# Exploring an antibody interface with a DUF5983 protein

The target was a DUF5983 family protein from Enterobacteriaceae.

Target sequence: MTCRFITPMLKCSLEHITKKDNDLLAMLCQSECESEWIYESEFGYIIDVDAVRYPVLMLKKHGLSREARWLIQYAIKQANISMIHVTQWGDRQEGIPTFDW

Starting antibody Fv, numbered sequentially along each chain: VH: EVQLVQSGAEVKKPGESLKISCKGSGYSFTSYYIGWVRQMPGEGLEWLGIIYPGDSETKYSPSFQGQVTISVDKSINTAYLHWSSLKASDTAMYFCARYNTSITKRGYERKGYDPWGQGTLVTVSS VL: EIQMTQSPSTLSASVGDRVTITCRASQSVVFYLAWYQQKPGKAPKLLIYKASNLQSGVPSRFSASGSGTEFTLTISGLQPDDFATYYCQQDWLFPFAFGQGTKVEIK

Backbone model:
Amino acid sequence: MTCRFITPMLKCSLEHITKKDNDLLAMLCQSECESEWIYESEFGYIIDVDAVRYPVLMLKKHGLSREARWLIQYAIKQANISMIHVTQWGDRQEGIPTFDW
Amino acid sequence: EVQLVQSGAEVKKPGESLKISCKGSGYSFTSYYIGWVRQMPGEGLEWLGIIYPGDSETKYSPSFQGQVTISVDKSINTAYLHWSSLKASDTAMYFCARYNTSITKRGYERKGYDPWGQGTLVTVSS
Amino acid sequence: EIQMTQSPSTLSASVGDRVTITCRASQSVVFYLAWYQQKPGKAPKLLIYKASNLQSGVPSRFSASGSGTEFTLTISGLQPDDFATYYCQQDWLFPFAFGQGTKVEIK
Repeated sequence: MTCRFITPMLKCSLEHITKKDNDLLAMLCQSECESEWIYESEFGYIIDVDAVRYPVLMLKKHGLSREARWLIQYAIKQANISMIHVTQWGDRQEGIPTFDW
Repeated sequence: EVQLVQSGAEVKKPGESLKISCKGSGYSFTSYYIGWVRQMPGEGLEWLGIIYPGDSETKYSPSFQGQVTISVDKSINTAYLHWSSLKASDTAMYFCARYNTSITKRGYERKGYDPWGQGTLVTVSS
Repeated sequence: EIQMTQSPSTLSASVGDRVTITCRASQSVVFYLAWYQQKPGKAPKLLIYKASNLQSGVPSRFSASGSGTEFTLTISGLQPDDFATYYCQQDWLFPFAFGQGTKVEIK
């Protein structure tokens, strides 16, 4: 028996988003206003980019930073991923900016 | 009943090694984080670090990084705090505690440290 | 690192009083704050998680509120069992951090 409908997930460090992004994502996880595709993980967030038609535009409307939106857009285009997990347990991705907070 | 039972009090000299233990029972040991907290005599609580027993991933307070090692032996449901060379300034009460998360529709909810072990008093003197 | 500061450091009160303890964070912890009670020679006991949620088995005279950088714990109708030291703790970002504690003493 072979599993079907498998898609890749990017897991990376929370340090790739700004502190404002982190605070925003925490609040969005408590909201049902066009944010049910953003989940709180253990010490991080999972974003299901296939759940909405224009995920990066929707994140812009929510106020996510240009830097965080670039990371998500890059992951979608280069890795053809459907889910992104940013977490305090995640590894830094080489060549992607980090932020001190 | 969910319990954390710590090893007994220790009296040591500077330079000696020590490993104190925290044994969990009444729950799935590998499914919950274990934290360590120090309390120096007459002082407040200090967070030392946390471990996930399922994969041994560990985070330390920067103040204690390199001074102690947190580990687990999941075959006997036990977490450890280990010094390779004790100092007089390590004299303190040491607590372990289970950090709780629970599953919700939106992922996980953080529920704080519960339960706590009874504490292990470590005395380091010449 | 996030620093947690409690006020007051010591509080004298009588049975029946309403007491309030304040906890301030050096940066926003959103609502990821817990409150603990500790009596001499004993392990801490969880009272409040996620800023305002009362832990099972904790009396309803305990309540808490706040978000961002400022949080309060309130005891309405202080009882003899409530004379203890109280700690706030942020569980937002590693490394986690405790406040320095507030000792509640009998007047």

All structures and outcomes described here are computer predictions, not laboratory measurements.

## 1. Heavy-chain Y108F + light-chain W92F + F94D

Together, these substitutions were predicted to be neutral, and the starting design remained the baseline. Heavy-chain F108 kept the tyrosine's backbone hydrogen bond to target E40, and light-chain F92 still lay against the target helix at N22 and A26.

Light-chain D94 gave up the phenylalanine's contact with target F43 but gained a hydrogen bond to target W89. Gains and losses may have cancelled, though the individual effects could not be separated.

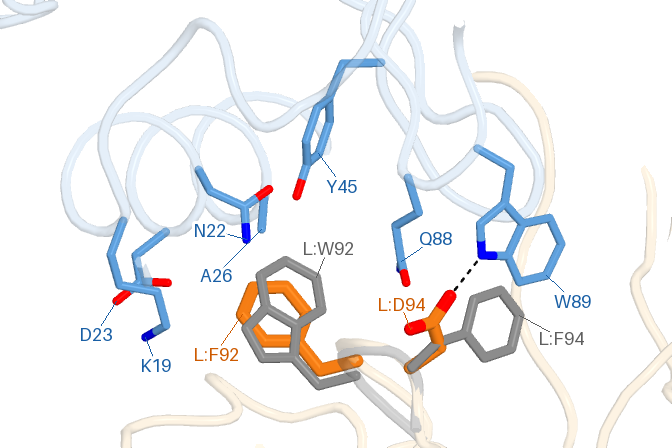
Light-chain W92F + F94D near target N22, A26, Q88 and W89, with old side chains in gray, new ones in orange and target residues in blue. The close-ups each come from a single predicted structure, whose polar contacts are dashed; the text counts only contacts that most of the models share.

## 2. Heavy-chain R106G

This variant ranked far lower than the baseline and could not be placed reliably on the target. The arginine, in CDR-H3, had hydrogen-bonded to the backbone of target L28, C29, S31, S35 and I38. A guanidinium group can donate to several carbonyls at once, so glycine probably removed an anchor.

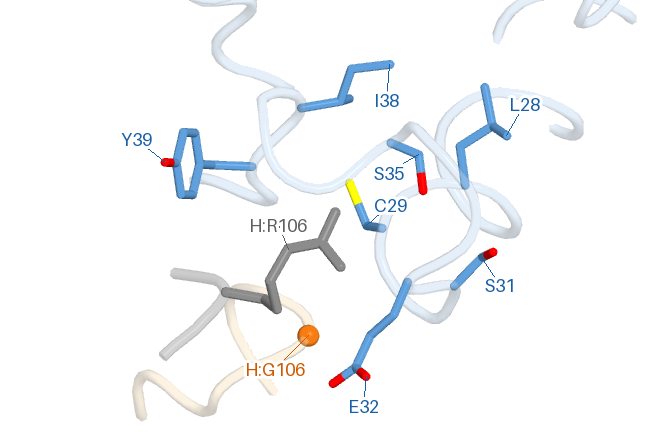
Heavy-chain R106G, laid onto the earlier pose, near target L28, C29, S31, S35 and I38.

## 3. Light-chain F94Y

Predicted affinity fell sharply with F94Y. The phenylalanine, in CDR-L3, had nestled against target F43, Q88 and W89, whereas the tyrosine variant had no dependable binding geometry. The added hydroxyl may have lacked room or a partner in this largely aromatic patch.

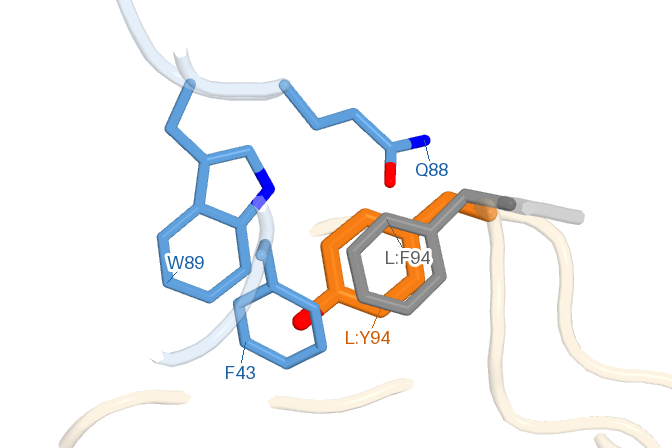
Light-chain F94Y beside target F43, Q88 and W89.

## 4. Heavy-chain R110S

Serine here was predicted to be strongly deleterious. The arginine had formed a salt bridge with target E40 and rested against target F43, and without it the modelled complex became uncertain. Serine was plausibly too short to reach this part of the target.

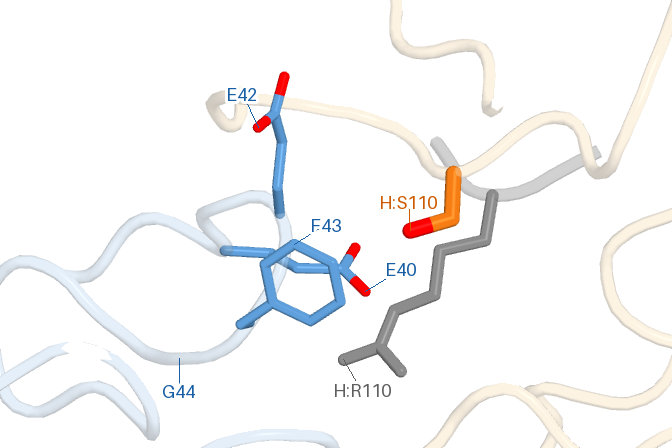
Heavy-chain R110S with target E40, E42, F43 and G44.

## 5. Heavy-chain Y108K + R110N + light-chain F31S

The combination scored below the baseline. Heavy-chain N110 lost the arginine's hold on target E40 and F43, and light-chain S31 lost the phenylalanine's contacts with target M27 and Q30. The antibody shifted, with heavy-chain K108 lying along target E40 and E42. The shortened side chains were plausible causes, but neither was tested alone.

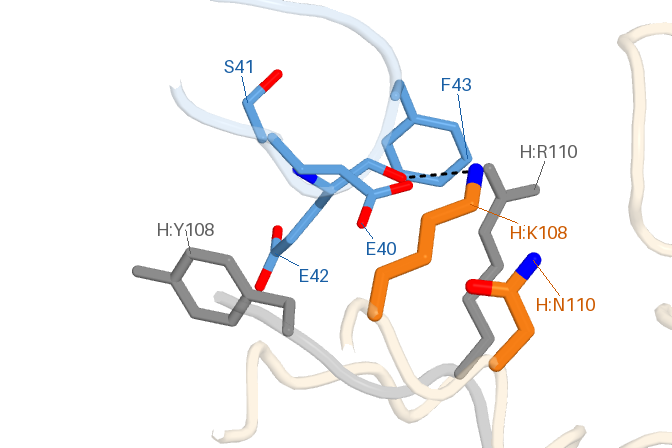
Heavy-chain Y108K + R110N near target E40 to F43, with the old binder laid onto the new pose.

## 6. Heavy-chain G54A + E57Q

This CDR-H2 pair ranked higher and became the new baseline. Heavy-chain position 54 made no lasting target contact before or after, and Q57 leaned on target W89 as the glutamate had. The contacts did not explain the gain. Removing a negative charge near an acidic target, or stiffening the loop with alanine, might have contributed.

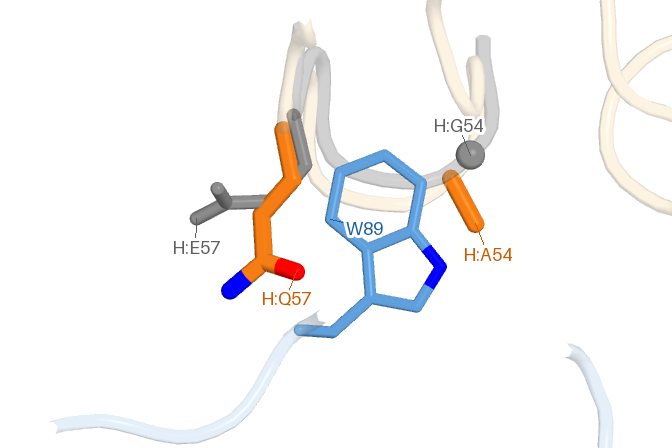
Heavy-chain G54A + E57Q with target W89.

## 7. Heavy-chain Y108K + light-chain Y32R + F96L

Predicted affinity rose, and all three substitutions were carried forward. Heavy-chain K108 preserved the backbone hydrogen bond to target E40 and added a salt bridge to target E42. Light-chain R32 lost the tyrosine's hydrogen bond to target E40, and light-chain L96 only grazed target F43. The salt bridge from heavy-chain R110 to target E40 also disappeared.

The new charge pair was an appealing explanation, though not an isolated one. Y108K had also been part of the lower-ranking variant 5, where it formed no such bridge.

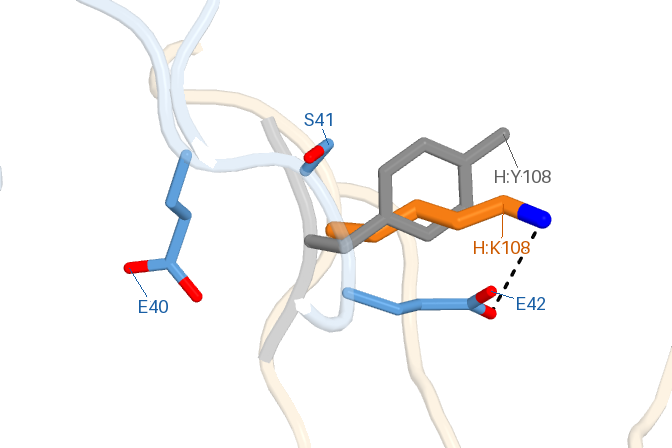
Heavy-chain Y108K beside target E40, S41 and E42.

## 8. Light-chain F94N

The asparagine variant scored far below the new baseline. Its backbone still hydrogen-bonded to target Q88, but the ring's packing against target F43, Q88 and W89 was gone. As a lone substitution, it suggested that filling this patch mattered. Aspartate had been tolerated in variant 1, but with other substitutions and a hydrogen bond to target W89 that asparagine lacked.

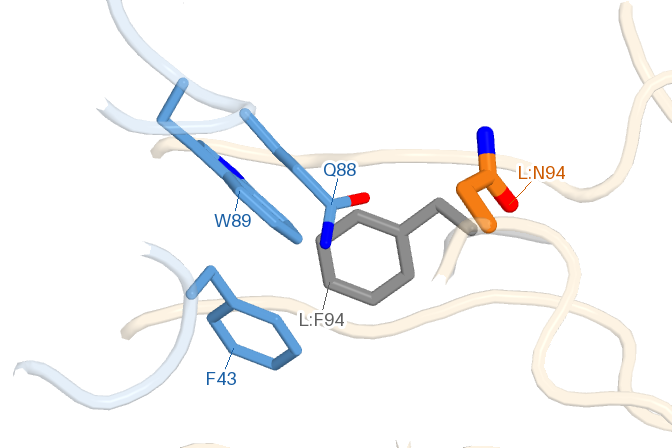
Light-chain F94N with target F43, Q88 and W89.

## 9. Heavy-chain K105R + R106Y + light-chain F94L

These substitutions were predicted to be very harmful as a set. Heavy-chain R105 gained salt bridges to target E32 and E36, and light-chain L94 touched the same residues as the phenylalanine. Heavy-chain Y106, however, sat against target Q30 and S35 without the arginine's web of side-chain hydrogen bonds. Given variant 2, that loss was the likeliest cause.

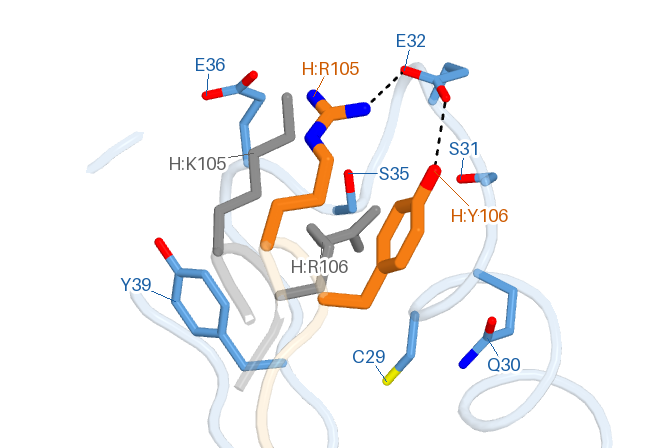
Heavy-chain K105R + R106Y near target Q30, E32, S35 and E36.

## 10. Heavy-chain Y33L + R110K

This pair ranked far lower than the baseline. In CDR-H1, L33 still touched target E42, F43 and W89 but could not make the tyrosine's hydrogen bonds to E42 and W89. Heavy-chain K110 kept a positive charge yet made no stable target contact, and heavy-chain R106 lost part of its network. Either substitution could have been responsible.

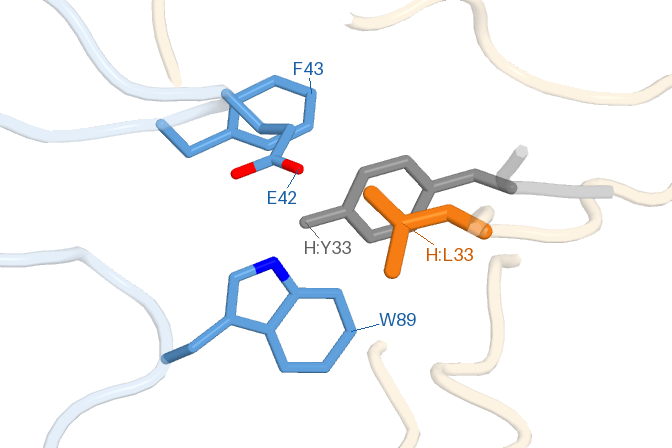
Heavy-chain Y33L beside target E42, F43 and W89.

## 11. Heavy-chain Y33W + Q57Y

With these two substitutions, predicted affinity fell steeply. No trustworthy pose emerged, so the new contacts were unknown. Both original residues had touched target W89, and enlarging them together may have crowded it. Tryptophan also removed the hydrogen-bonding hydroxyl of heavy-chain Y33.

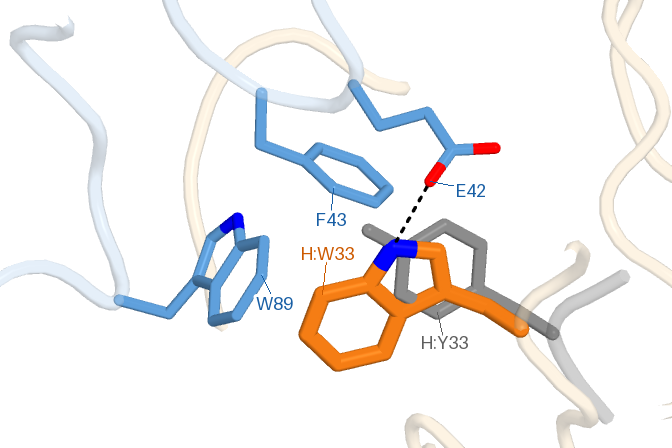
Heavy-chain Y33W with target E42, F43 and W89.

## 12. Heavy-chain K108H

Histidine scored below the lysine baseline. It retained the backbone hydrogen bond to target E40 and the contact with target E42, but lost the salt bridge to E42, as expected of a mostly uncharged side chain. This supported a role for positive charge here, since the variant fell even as heavy-chain R110 and light-chain R32 gained bridges to target E40.

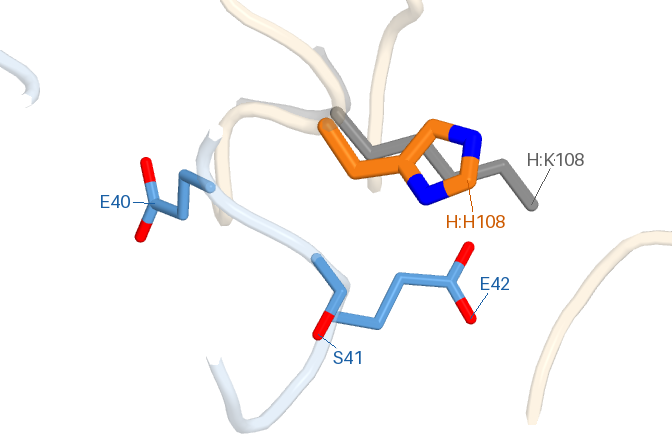
Heavy-chain K108H near target E40, S41 and E42.

## 13. Light-chain W92M

W92M was predicted to be beneficial and joined the baseline. Methionine kept the backbone hydrogen bond to target Q88 while giving up the tryptophan's contacts with target N22, D23 and A26.

Elsewhere, heavy-chain I50 met target F43, heavy-chain R110 regained its bridge to target E40, and the backbone of light-chain S28 replaced light-chain Q27 in hydrogen-bonding to target K19. Shedding the bulky ring may have let the antibody settle better, although similar changes in variant 8 had not been enough to offset F94N.

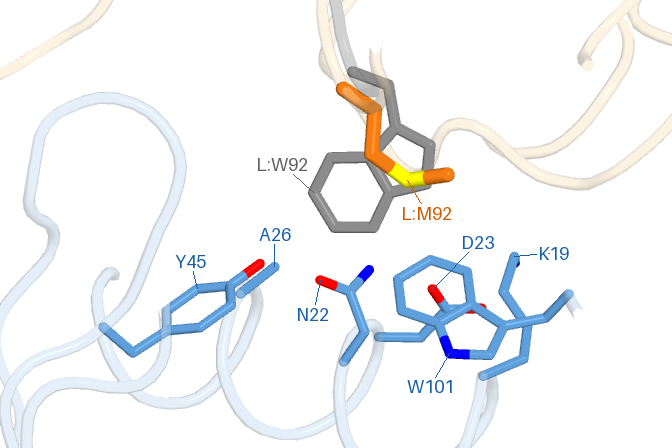
Light-chain W92M near target K19, N22, D23 and A26.

## 14. Heavy-chain Q57F + T101N

The variant ranked far lower than the updated baseline. Heavy-chain F57 stayed against target W89, and heavy-chain N101 hydrogen-bonded to target E42, which the threonine had only brushed. Nothing in these contacts accounted for the drop. Variant 11 had also placed an aromatic ring at heavy-chain position 57, but neither tested it alone.

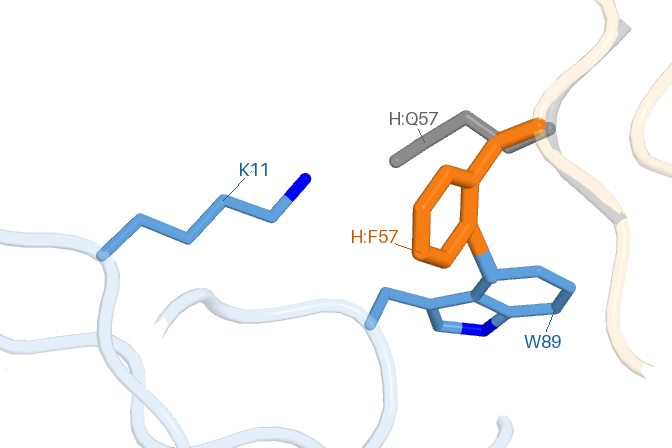
Heavy-chain Q57F with target K11 and W89.

## 15. Heavy-chain R110H

This substitution was predicted to be harmless but no improvement, so the baseline kept arginine. Histidine lost the salt bridge to target E40 and the contact with target F43. Instead, it lay against target E40 and E42 and hydrogen-bonded to the backbone of S41 and E42. Staying engaged with this segment therefore seemed more important than charge.

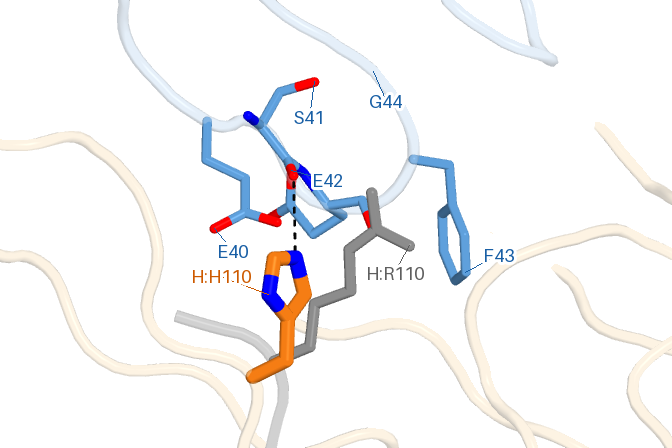
Heavy-chain R110H beside target E40 to G44.

## 16. Light-chain S28A + D91G + F94Y

The trio scored far below the baseline. Light-chain A28 lost the backbone hydrogen bond to target K19, and light-chain G91 lost a faint contact with target F43. Light-chain Y94 held on to target Q88 but no longer met F43 or W89. Because F94Y alone had ranked far lower in variant 3, it was the leading suspect.

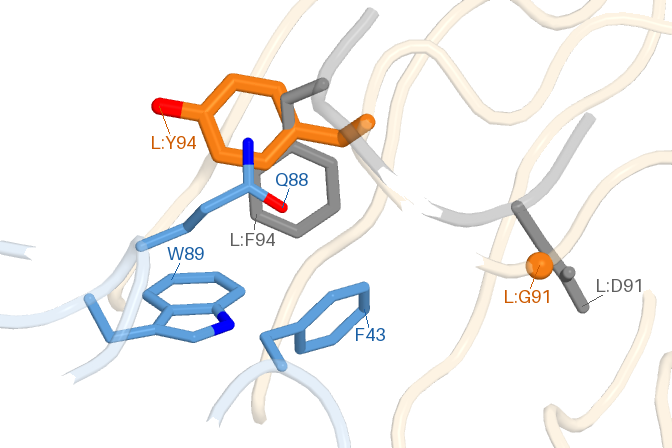
Light-chain D91G + F94Y near target F43, Q88 and W89.

## The final design and what the predictions favor

The best design was variant 13, which ranked far higher than the start and had a confidently predicted interface. It carried heavy-chain G54A + E57Q + Y108K and light-chain Y32R + W92M + F96L.

Final sequence: VH: EVQLVQSGAEVKKPGESLKISCKGSGYSFTSYYIGWVRQMPGEGLEWLGIIYPADSQTKYSPSFQGQVTISVDKSINTAYLHWSSLKASDTAMYFCARYNTSITKRGKERKGYDPWGQGTLVTVSS VL: EIQMTQSPSTLSASVGDRVTITCRASQSVVFRLAWYQQKPGKAPKLLIYKASNLQSGVPSRFSASGSGTEFTLTISGLQPDDFATYYCQQDMLFPLAFGQGTKVEIK

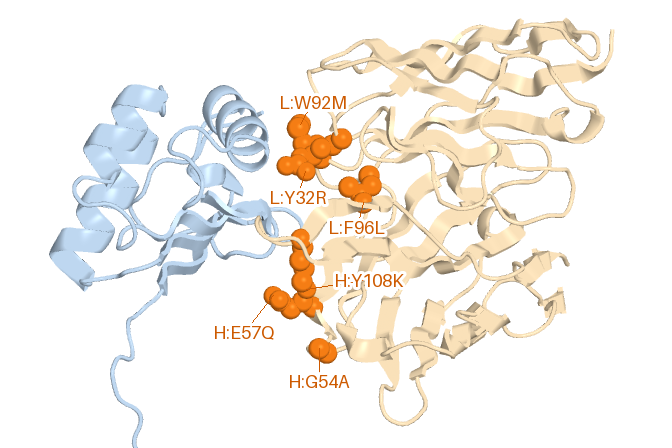
The final complex, with the target in pale blue, the antibody in pale orange and side chains that differ from the start as orange spheres.

The predictions favor arginine at heavy-chain 106, gripping the target backbone between L28 and I38. Beside it, the acidic target residues E40 and E42 suit lysine at heavy-chain 108 and a side chain that stays in contact at heavy-chain 110, either arginine or histidine.

Around target F43 and W89, they favor phenylalanine at light-chain 94 and, on evidence from combined substitutions only, tyrosine at heavy-chain 33 and glutamine at heavy-chain 57 alongside alanine at 54. Methionine is preferred to tryptophan at light-chain 92, despite touching less of the target.

They argue against replacing heavy-chain R106, shortening heavy-chain R110 to serine, or putting tyrosine or asparagine at light-chain 94. More tentatively, they also disfavor aromatic rings at heavy-chain 57.